# Shaping a nanobody interface against an aryl-sulfate sulfotransferase

## The starting design

The target is an aryl-sulfate sulfotransferase from an Alphaproteobacteria bacterium, possibly a single domain of it. The binder is a 124-residue nanobody. All structures and binding outcomes here are computed, and none comes from an experiment.

Target: MPGPIKRSVTLSGHRTSISLEADFWAALQDIAAKQQQSVSTLITEIDRQRSLGDDQTPGLSSAIRLFVLHYYRNRVEDHSQDPDRQFMRNDQGN

Starting nanobody: QVQLQESGGGLVQAGGSLKLSCTASGLTVSLYAMGWFRQIARKKREFVASISAFSDRTNYLDSVKGRFIISRDDAKNTLYLQMNSLKPEDTAVYYCAAAPWESIPNRLSEYKYWGQGTQVTVSS

Co-folded model of the target and the binder:
């Protein structure tokens, strides 16, 4: 299994080093493209939201992995729990 | 600098419809839990509707469910509230708000960014 890939980014005027596995870098690129944003802008948003919490703040690499996980998990849960989408699933048959 | 700007409020007859818009700058609406709140005079702001970050999962105040539809347009970075079958009790200032993606959707204290509000008045 390939290890994490380290890249430096500038966030709000600070250079920060981020280590993520290749699949997480690819996921960030895919999400950024869907959001019509650069990966740097997306990471800046993740970092901002990380800082808004009242509790213990995870490291930025960990926050990014959690963001990627929740981004895809929430899309799956949304399709399962929307009453309109539940009706549409019955239309697909099994 | 984050700014949320509501528009689309106004005076409407009971049974009518309005569509509110909230244009965001300085944040990406699809990456936040986005919500609409309303304030009836001299009362606390009341949750109306929310749409989750990353997905189309929505939540509604029971009294507006089936009449109001929250949505967003990622390309325009804009949140909407389609308000149908309006009643006089829907009269309020409506606020657009944004919370971190992991926030509890209907909890006021989770919302960190707020617009200035737009007045909706429903006459009999």
């Amino acid at each position: 299994m390939p290890g994490p890939i380290k890249r430096s980014v500038t966030l709000s005027g600070h250079r920060t080093s981020i280590s993520l596995e290749a699949d997480f870098w690819a996921a960030l690129q895919d999400i950024a493209a869907k959001q019509q944003q650069s990966v740097s802008t997306l990471i800046t948003e993740i970092d901002r939201q990380r800082s808004l919490g009242d509790d213990q703040t995870p490291g930025l690499s960990s926050a990014i992995r959690l963001f990627v996980l929740h981004y895809y998990r929430n899309r799956v849960e949304d399709h399962s729990q929307d009453p309109d989408r539940q009706f549409m699933r019955n239309d697909q048959g099994n | 600098q984050v700014q949320l700007q509501e528009s689309g409020g106004g005076l409407v007859q009971a049974g009518g419809s309005l569509k509110l818009s909230c244009t965001a700058s300085g944040l990406t609406v699809s990456l936040y839990a986005m919500g609409w709140f309303r304030q009836i005079a001299r009362k606390k702001r009341e949750f109306v509707a929310s749409i989750s970050a990353f997905s189309d999962r929505t939540n509604y105040l029971d009294s507006v469910k089936g009449r109001f539809i929250i949505s967003r347009d990622d390309a325009k970075n804009t949140l909407y509230l389609q308000m149908n079958s309006l009643k006089p009790e829907d009269t309020a200032v409506y606020y657009c708000a944004a919370a971190p993606w992991e926030s509890i959707p209907n909890r006021l204290s989770e919302y960190k960014y707020w617009g200035q509000g737009t007045q909706v008045t429903v006459s009999s």

Residues are numbered sequentially along each chain, without an antibody numbering scheme. The nanobody sets all three CDR loops against a mostly helical surface. In CDR1, T28, S30 and Y32 hydrogen-bond to target Q37, Q35 and E45, respectively. In CDR2, F54 lies against target F67, H70, Y71 and N74, while S55, D56 and R57 approach target D78. In CDR3, W101 covers target Q49, L66, F67 and H70, and P100, K112 and Y113 gather around target L52.

Each round makes one or more swaps in the baseline, the best nanobody so far, and is judged against it.

## Contacts in CDR1 and CDR3

Round 1 makes the swap S30F, which is predicted to strengthen binding. The serine's hydrogen bond to target Q35 gives way to a phenyl ring resting against Q35 and Y71. The ring plausibly buries more surface, outweighing a polar bond that competes with water. S30F enters the baseline.

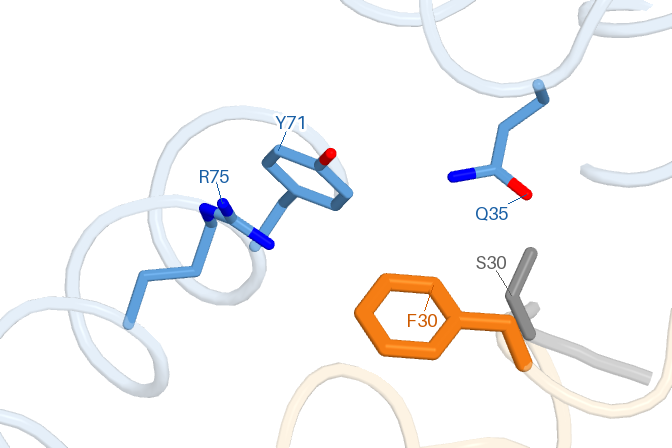
S30F beside target Q35, Y71 and R75, with the old side chain gray, the new one orange and target residues blue. Each close-up shows one of several predicted models, with close polar atoms joined by dashes; a bond that most other predictions lack is treated as absent in the text.

In round 2, Y113W leaves predicted affinity about the same. Both rings lie against target R48 and L52. The pose shifts, adding hydrogen bonds from binder T28 to target E45 and from binder Y32 to target R48, while binder E102 leaves target H70. The larger ring brings no net benefit, and Y113 stays.

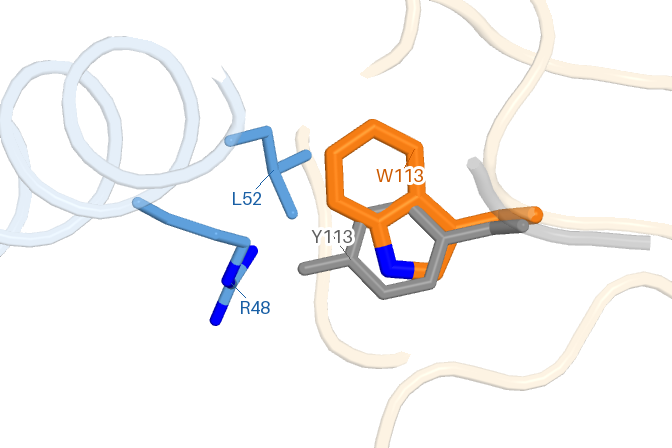
Y113W with target R48 and L52.

Round 3 tests Y32F, and predicted affinity is lower. The ring still meets target E45 and Q49, but without its hydroxyl it cannot hydrogen-bond to E45. Nearby, binder F30 loses target Y71 and binder L31 loses target F67. The hydroxyl probably both satisfies the carboxylate and steadies CDR1, and the baseline keeps it.

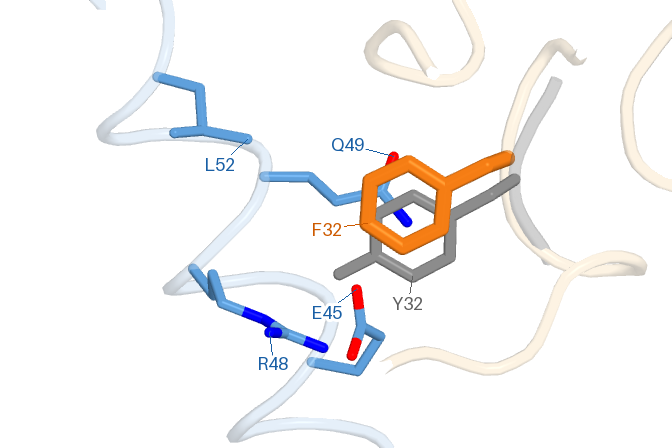
Y32F with target E45, R48, Q49 and L52.

W101F, in round 4, is predicted to strengthen binding. Phenylalanine keeps the backbone hydrogen bond to target Q49 and the packing against L66, F67 and H70, though it no longer packs against Q49. Binder F30 also loses target Y71, and binder E102 loses a hydrogen bond to target H70. These losses do not explain the gain, but the smaller ring may fit this largely hydrophobic patch more comfortably. W101F is carried forward.

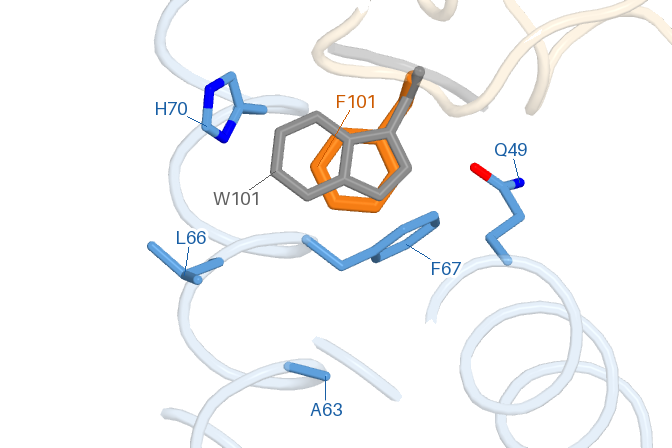
W101F with target Q49, A63, L66, F67 and H70.

## CDR2 near target E77 and D78

Round 5 introduces D56G, which is predicted to weaken binding sharply. The aspartate only grazes target D78, yet the variant has no reliable docked pose. So slight a contact cannot account for the result. Glycine may instead make CDR2 too flexible to hold its shape, and D56 is retained.

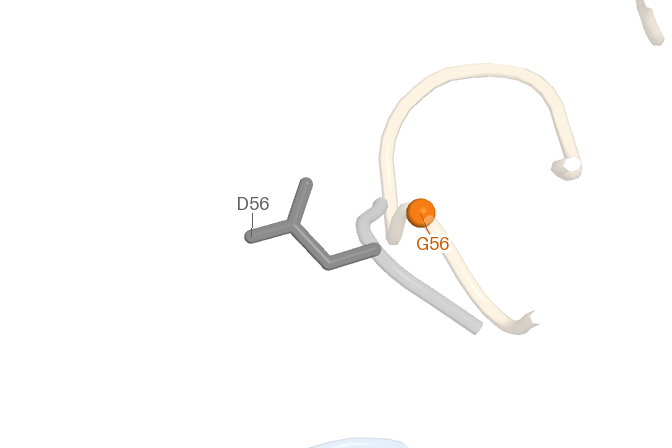
D56G, with the variant overlaid on the earlier pose and no target residue close enough to draw.

With R57S in round 6, predicted affinity is much lower. In the baseline, the arginine forms a salt bridge with target E77, whereas the short, neutral serine merely brushes D78. Binder F30 regains target Y71, and binder L31 loses target Q35. Leaving E77 without a positive partner is the likely cost, and the swap is set aside.

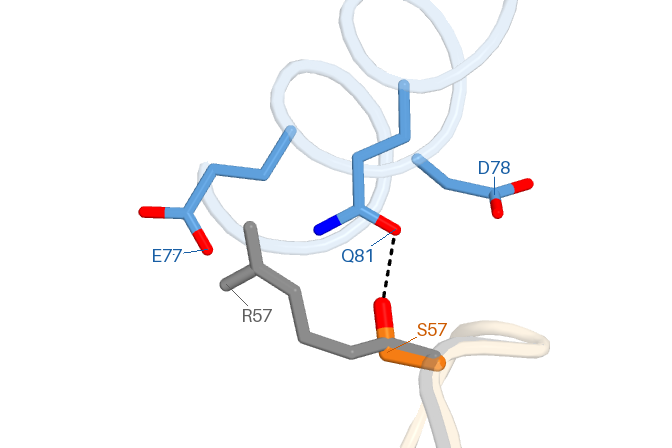
R57S with target E77, D78 and Q81.

## CDR1 and the aromatic contacts of the other loops

Round 7 combines T28H+L31R+F54M+R57G, and predicted affinity falls steeply. No dependable pose emerges. In the baseline, T28 hydrogen-bonds to target Q37, L31 lies against target Q35, E45 and F67, F54 covers the patch around target H70, and R57 pairs with target E77. The set puts a charge beside a hydrophobic surface and removes both a ring and the salt bridge. No single swap can be blamed, and none is kept.

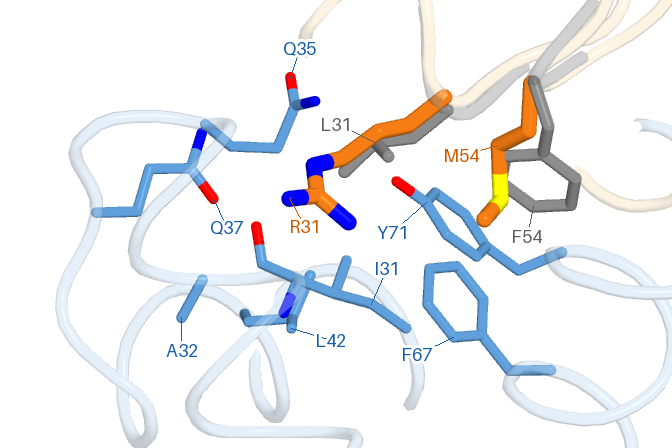
F54M and L31R overlaid on the earlier pose, with target residues including Q35, L42, F67 and Y71.

F30I is the swap in round 8, and it is predicted to weaken binding. Phenylalanine rests on target Q35, which isoleucine hardly reaches. Hydrophobicity alone therefore seems insufficient here, and the flat, longer ring probably suits the glutamine better than a branched chain does. F30 remains.

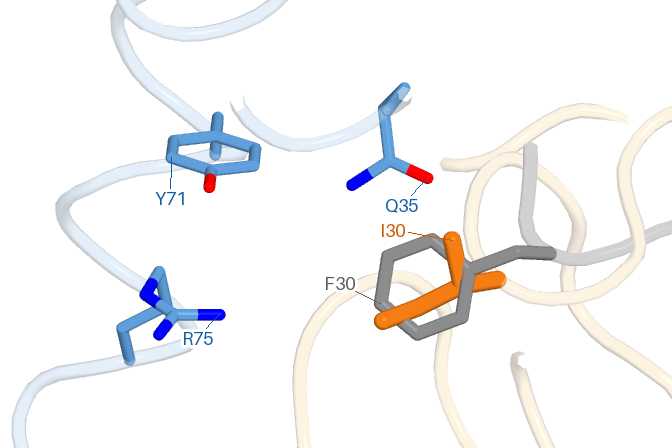
F30I with target Q35, Y71 and R75.

For T28S+Y32V+F54Y+Y113S in round 9, predicted affinity is far lower. The variant cannot be placed on the target with confidence. Valine cannot supply the hydrogen bond from binder Y32 to target E45, and serine lacks the ring that binder Y113 lays on target L52. The other swaps trim T28 near target Q37 and add a hydroxyl at the patch around target F67. The damage may be shared, and the baseline stands.

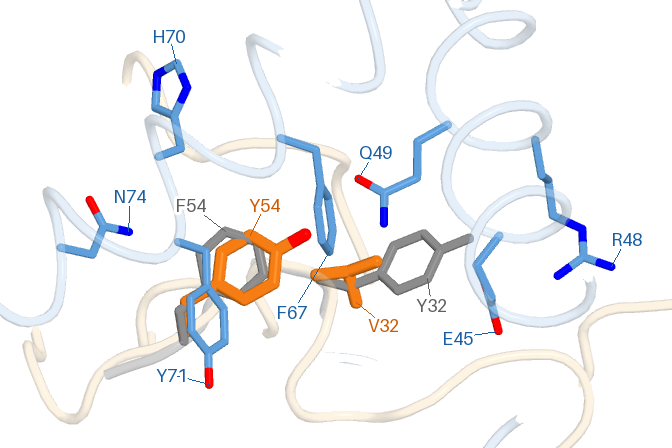
F54Y and Y32V overlaid on the earlier pose, with target residues including E45, Q49, F67, H70 and Y71.

Round 10 applies G26S+F101K+K112L+Y113F, which is predicted to weaken binding greatly. Again the pose is unresolved. In the baseline, the backbone of G26 bonds to target R48, K112 and Y113 flank target L52, and F101 sits on target L66, F67 and H70. A charged lysine on that hydrophobic patch is a plausible cause, although it is not tested alone. The set is dropped.

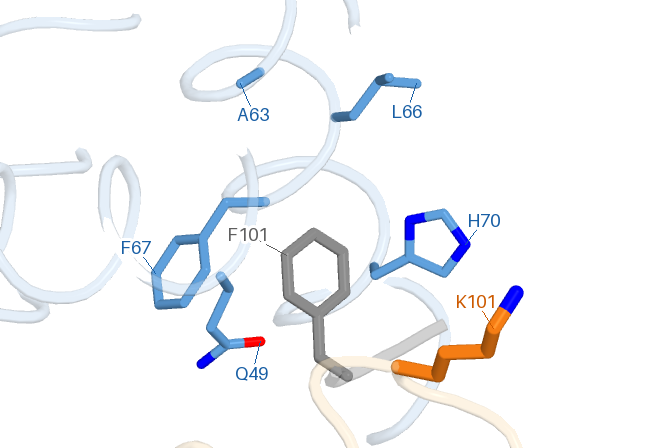
F101K overlaid on the earlier pose, with target Q49, A63, L66, F67 and H70.

## The surfaces around target G53 and N74

In round 11, F30G+A33P+E102Y+I104P produces essentially no change in predicted affinity. Glycine gives up the contact with target Q35, and positions 33 and 104 make no stable contact before or after. Where E102 lay against target H70, Y102 hydrogen-bonds to the backbone of target Q49 and G53. Binder P100 and F101 gain packing on target Q49 and binder S55 on target D78, while binder L31 loses target F67. Gains in CDR3 may offset losses in CDR1, but the baseline is not replaced.

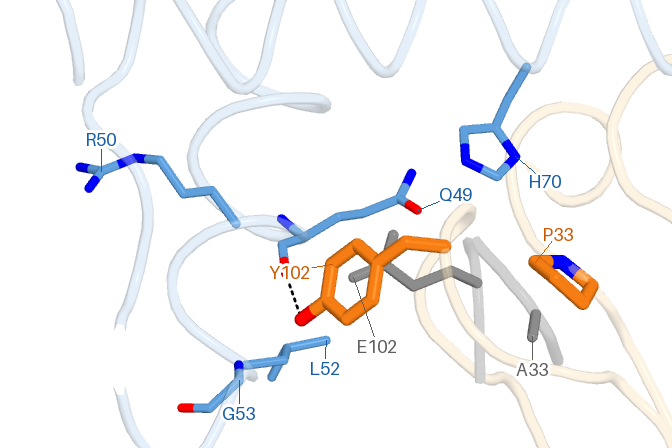
E102Y and A33P with target Q49, R50, L52, G53 and H70.

Round 12 brings S52R+R57S+E102F+E110Y, and predicted affinity is much higher. Binder S52 had no lasting contact, but R52 lies along target N74 and forms a salt bridge with E77. S57 gives up that same bridge and only skims target D78. R57S was costly on its own, so the new arginine probably takes over its role.

In CDR3, F102 rests on target G53, where the absence of a side chain leaves backbone open to a flat ring, and the glutamate's contact with target H70 is gone. Position 110 stays clear of the target. Binder Y32 gains a hydrogen bond to target R48 and binder F101 packs on target Q49, while binder T28 loses its bond to target Q37 and binder L31 loses target F67. The credit belongs to the combination, and all four swaps enter the baseline.

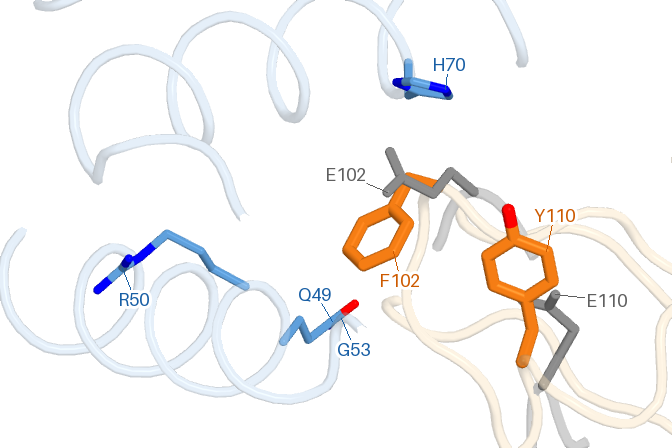
E102F and E110Y with target Q49, R50, G53 and H70.

Y32L+F54Q+P100L+S109G, in round 13, is predicted to weaken binding severely. The model finds no trustworthy pose. Leucine cannot make the hydrogen bonds from binder Y32 to target E45 and R48, and glutamine replaces the F54 ring on target F67, H70, Y71 and N74. P100L removes a rigid residue next to target L52, while S109 has no stable contact to lose. Losing both rings is a likely, though unproven, cause, and the set is rejected.

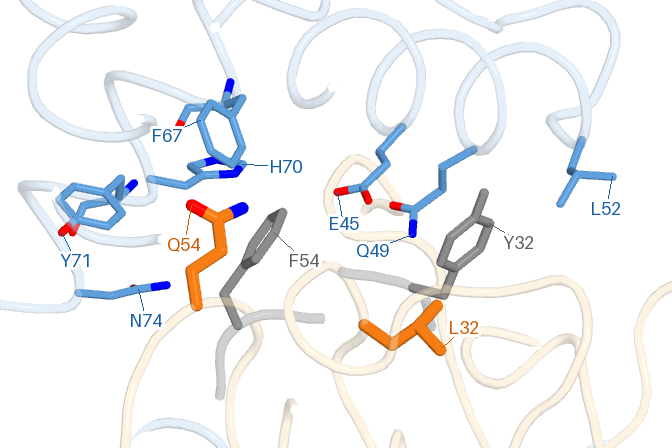
F54Q and Y32L with target residues including E45, Q49, F67, H70 and Y71.

Round 14 tries Y32K+A53T+S55I+F101Y, and predicted affinity drops a long way. This variant also lacks a credible pose. Lysine at 32 could pair with target E45, but it loses the ring and brings a positive charge near target R48. Binder A53 and S55, both in contact with target N74, become bulkier, and Y101 adds a hydroxyl near target L66 and F67. These effects cannot be separated, and none of the swaps is adopted.

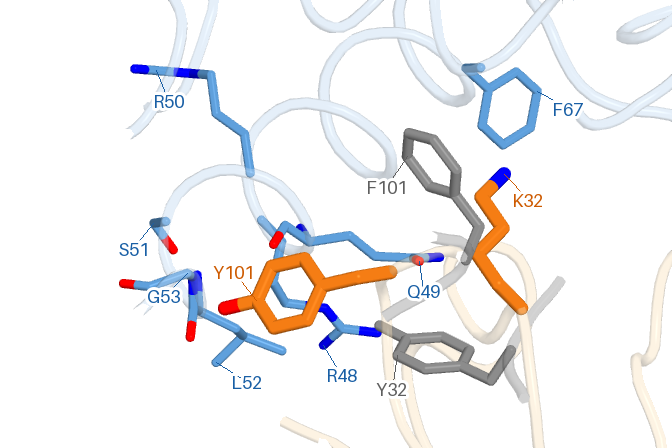
F101Y and Y32K overlaid on the earlier pose, with target residues including R48, Q49, L52 and F67.

S109G alone, in round 15, leaves predicted affinity effectively unchanged. Neither residue holds a contact with the target. This suggests that the loss in round 13 comes from the other swaps in that set. S109 stays.

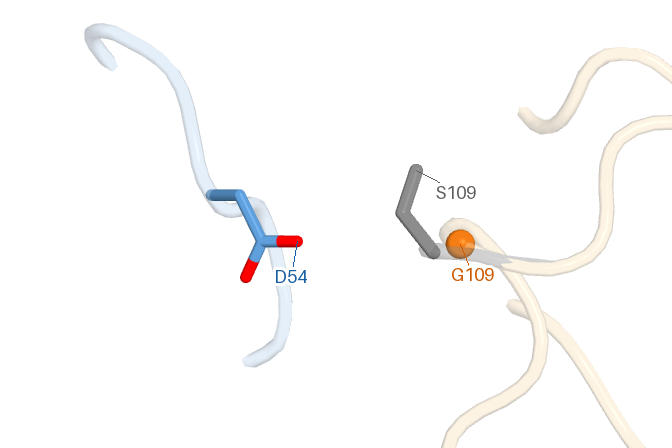
S109G with target D54.

Round 16 makes R52L+A53T+S57H+P100Y, which is predicted to weaken binding substantially. Binder L52 still lies along target N74 but cannot form the salt bridge with E77, and H57 makes only glancing contact with target D78 and R85. T53 keeps the backbone hydrogen bond to target N74. Y100 extends the proline's contact with target L52 to Q49 and G53, while binder F102 loses G53 and binder L31 gains target E45. The missing salt bridge echoes round 6 and may matter most, although R52L is not isolated. The baseline holds.

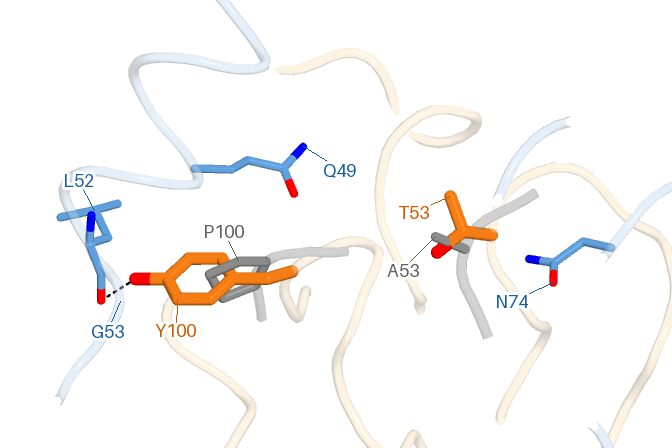
P100Y and A53T with target Q49, L52, G53 and N74.

## The resulting design

The best design is the one from round 12, carrying S30F+S52R+R57S+W101F+E102F+E110Y. Its predicted affinity is far higher than that of the starting nanobody, and its interface is modelled with confidence.

Final nanobody: QVQLQESGGGLVQAGGSLKLSCTASGLTVFLYAMGWFRQIARKKREFVASIRAFSDSTNYLDSVKGRFIISRDDAKNTLYLQMNSLKPEDTAVYYCAAAPFFSIPNRLSYYKYWGQGTQVTVSS

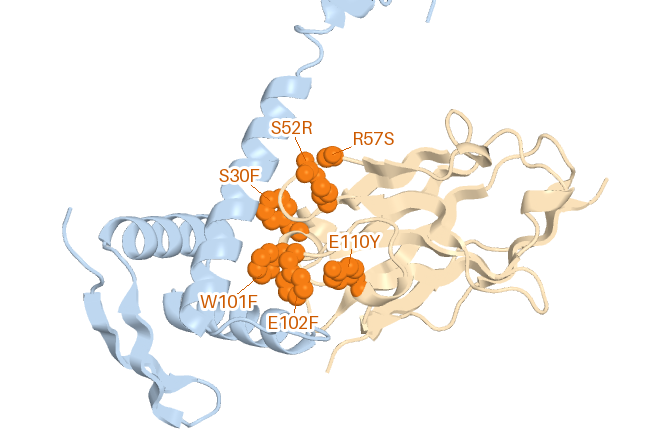
The final complex, with the target pale blue, the nanobody pale orange and the side chains that differ from the start shown as orange spheres.

## What this target wants from a binder

The predictions favor aromatic rings on the patch formed by target L66, F67, H70 and Y71, supplied by binder F54 and F101. At 101, phenylalanine does better than tryptophan. F54 is changed only in combinations, all much weaker in predicted binding, so its support is indirect.

The polar surfaces call for specific partners. The predictions favor tyrosine at binder 32, whose hydroxyl reaches target E45 and R48, and an arginine for target E77, placed at binder 57 or, as in the best design, at 52. Beside target Q35, phenylalanine at binder 30 does better than serine or isoleucine, although glycine is tolerated alongside other swaps. Binder P100, K112 and Y113 enclose target L52, with no gain from a larger ring at 113. F102 on target G53 belongs to the best combination but is not tested alone.

The predictions argue against leaving target E77 unpaired, removing the hydroxyl of binder Y32, or putting glycine at binder 56, despite the slight contact there. Less directly, they also disfavor charged or polar replacements for the rings at binder 54 and 101.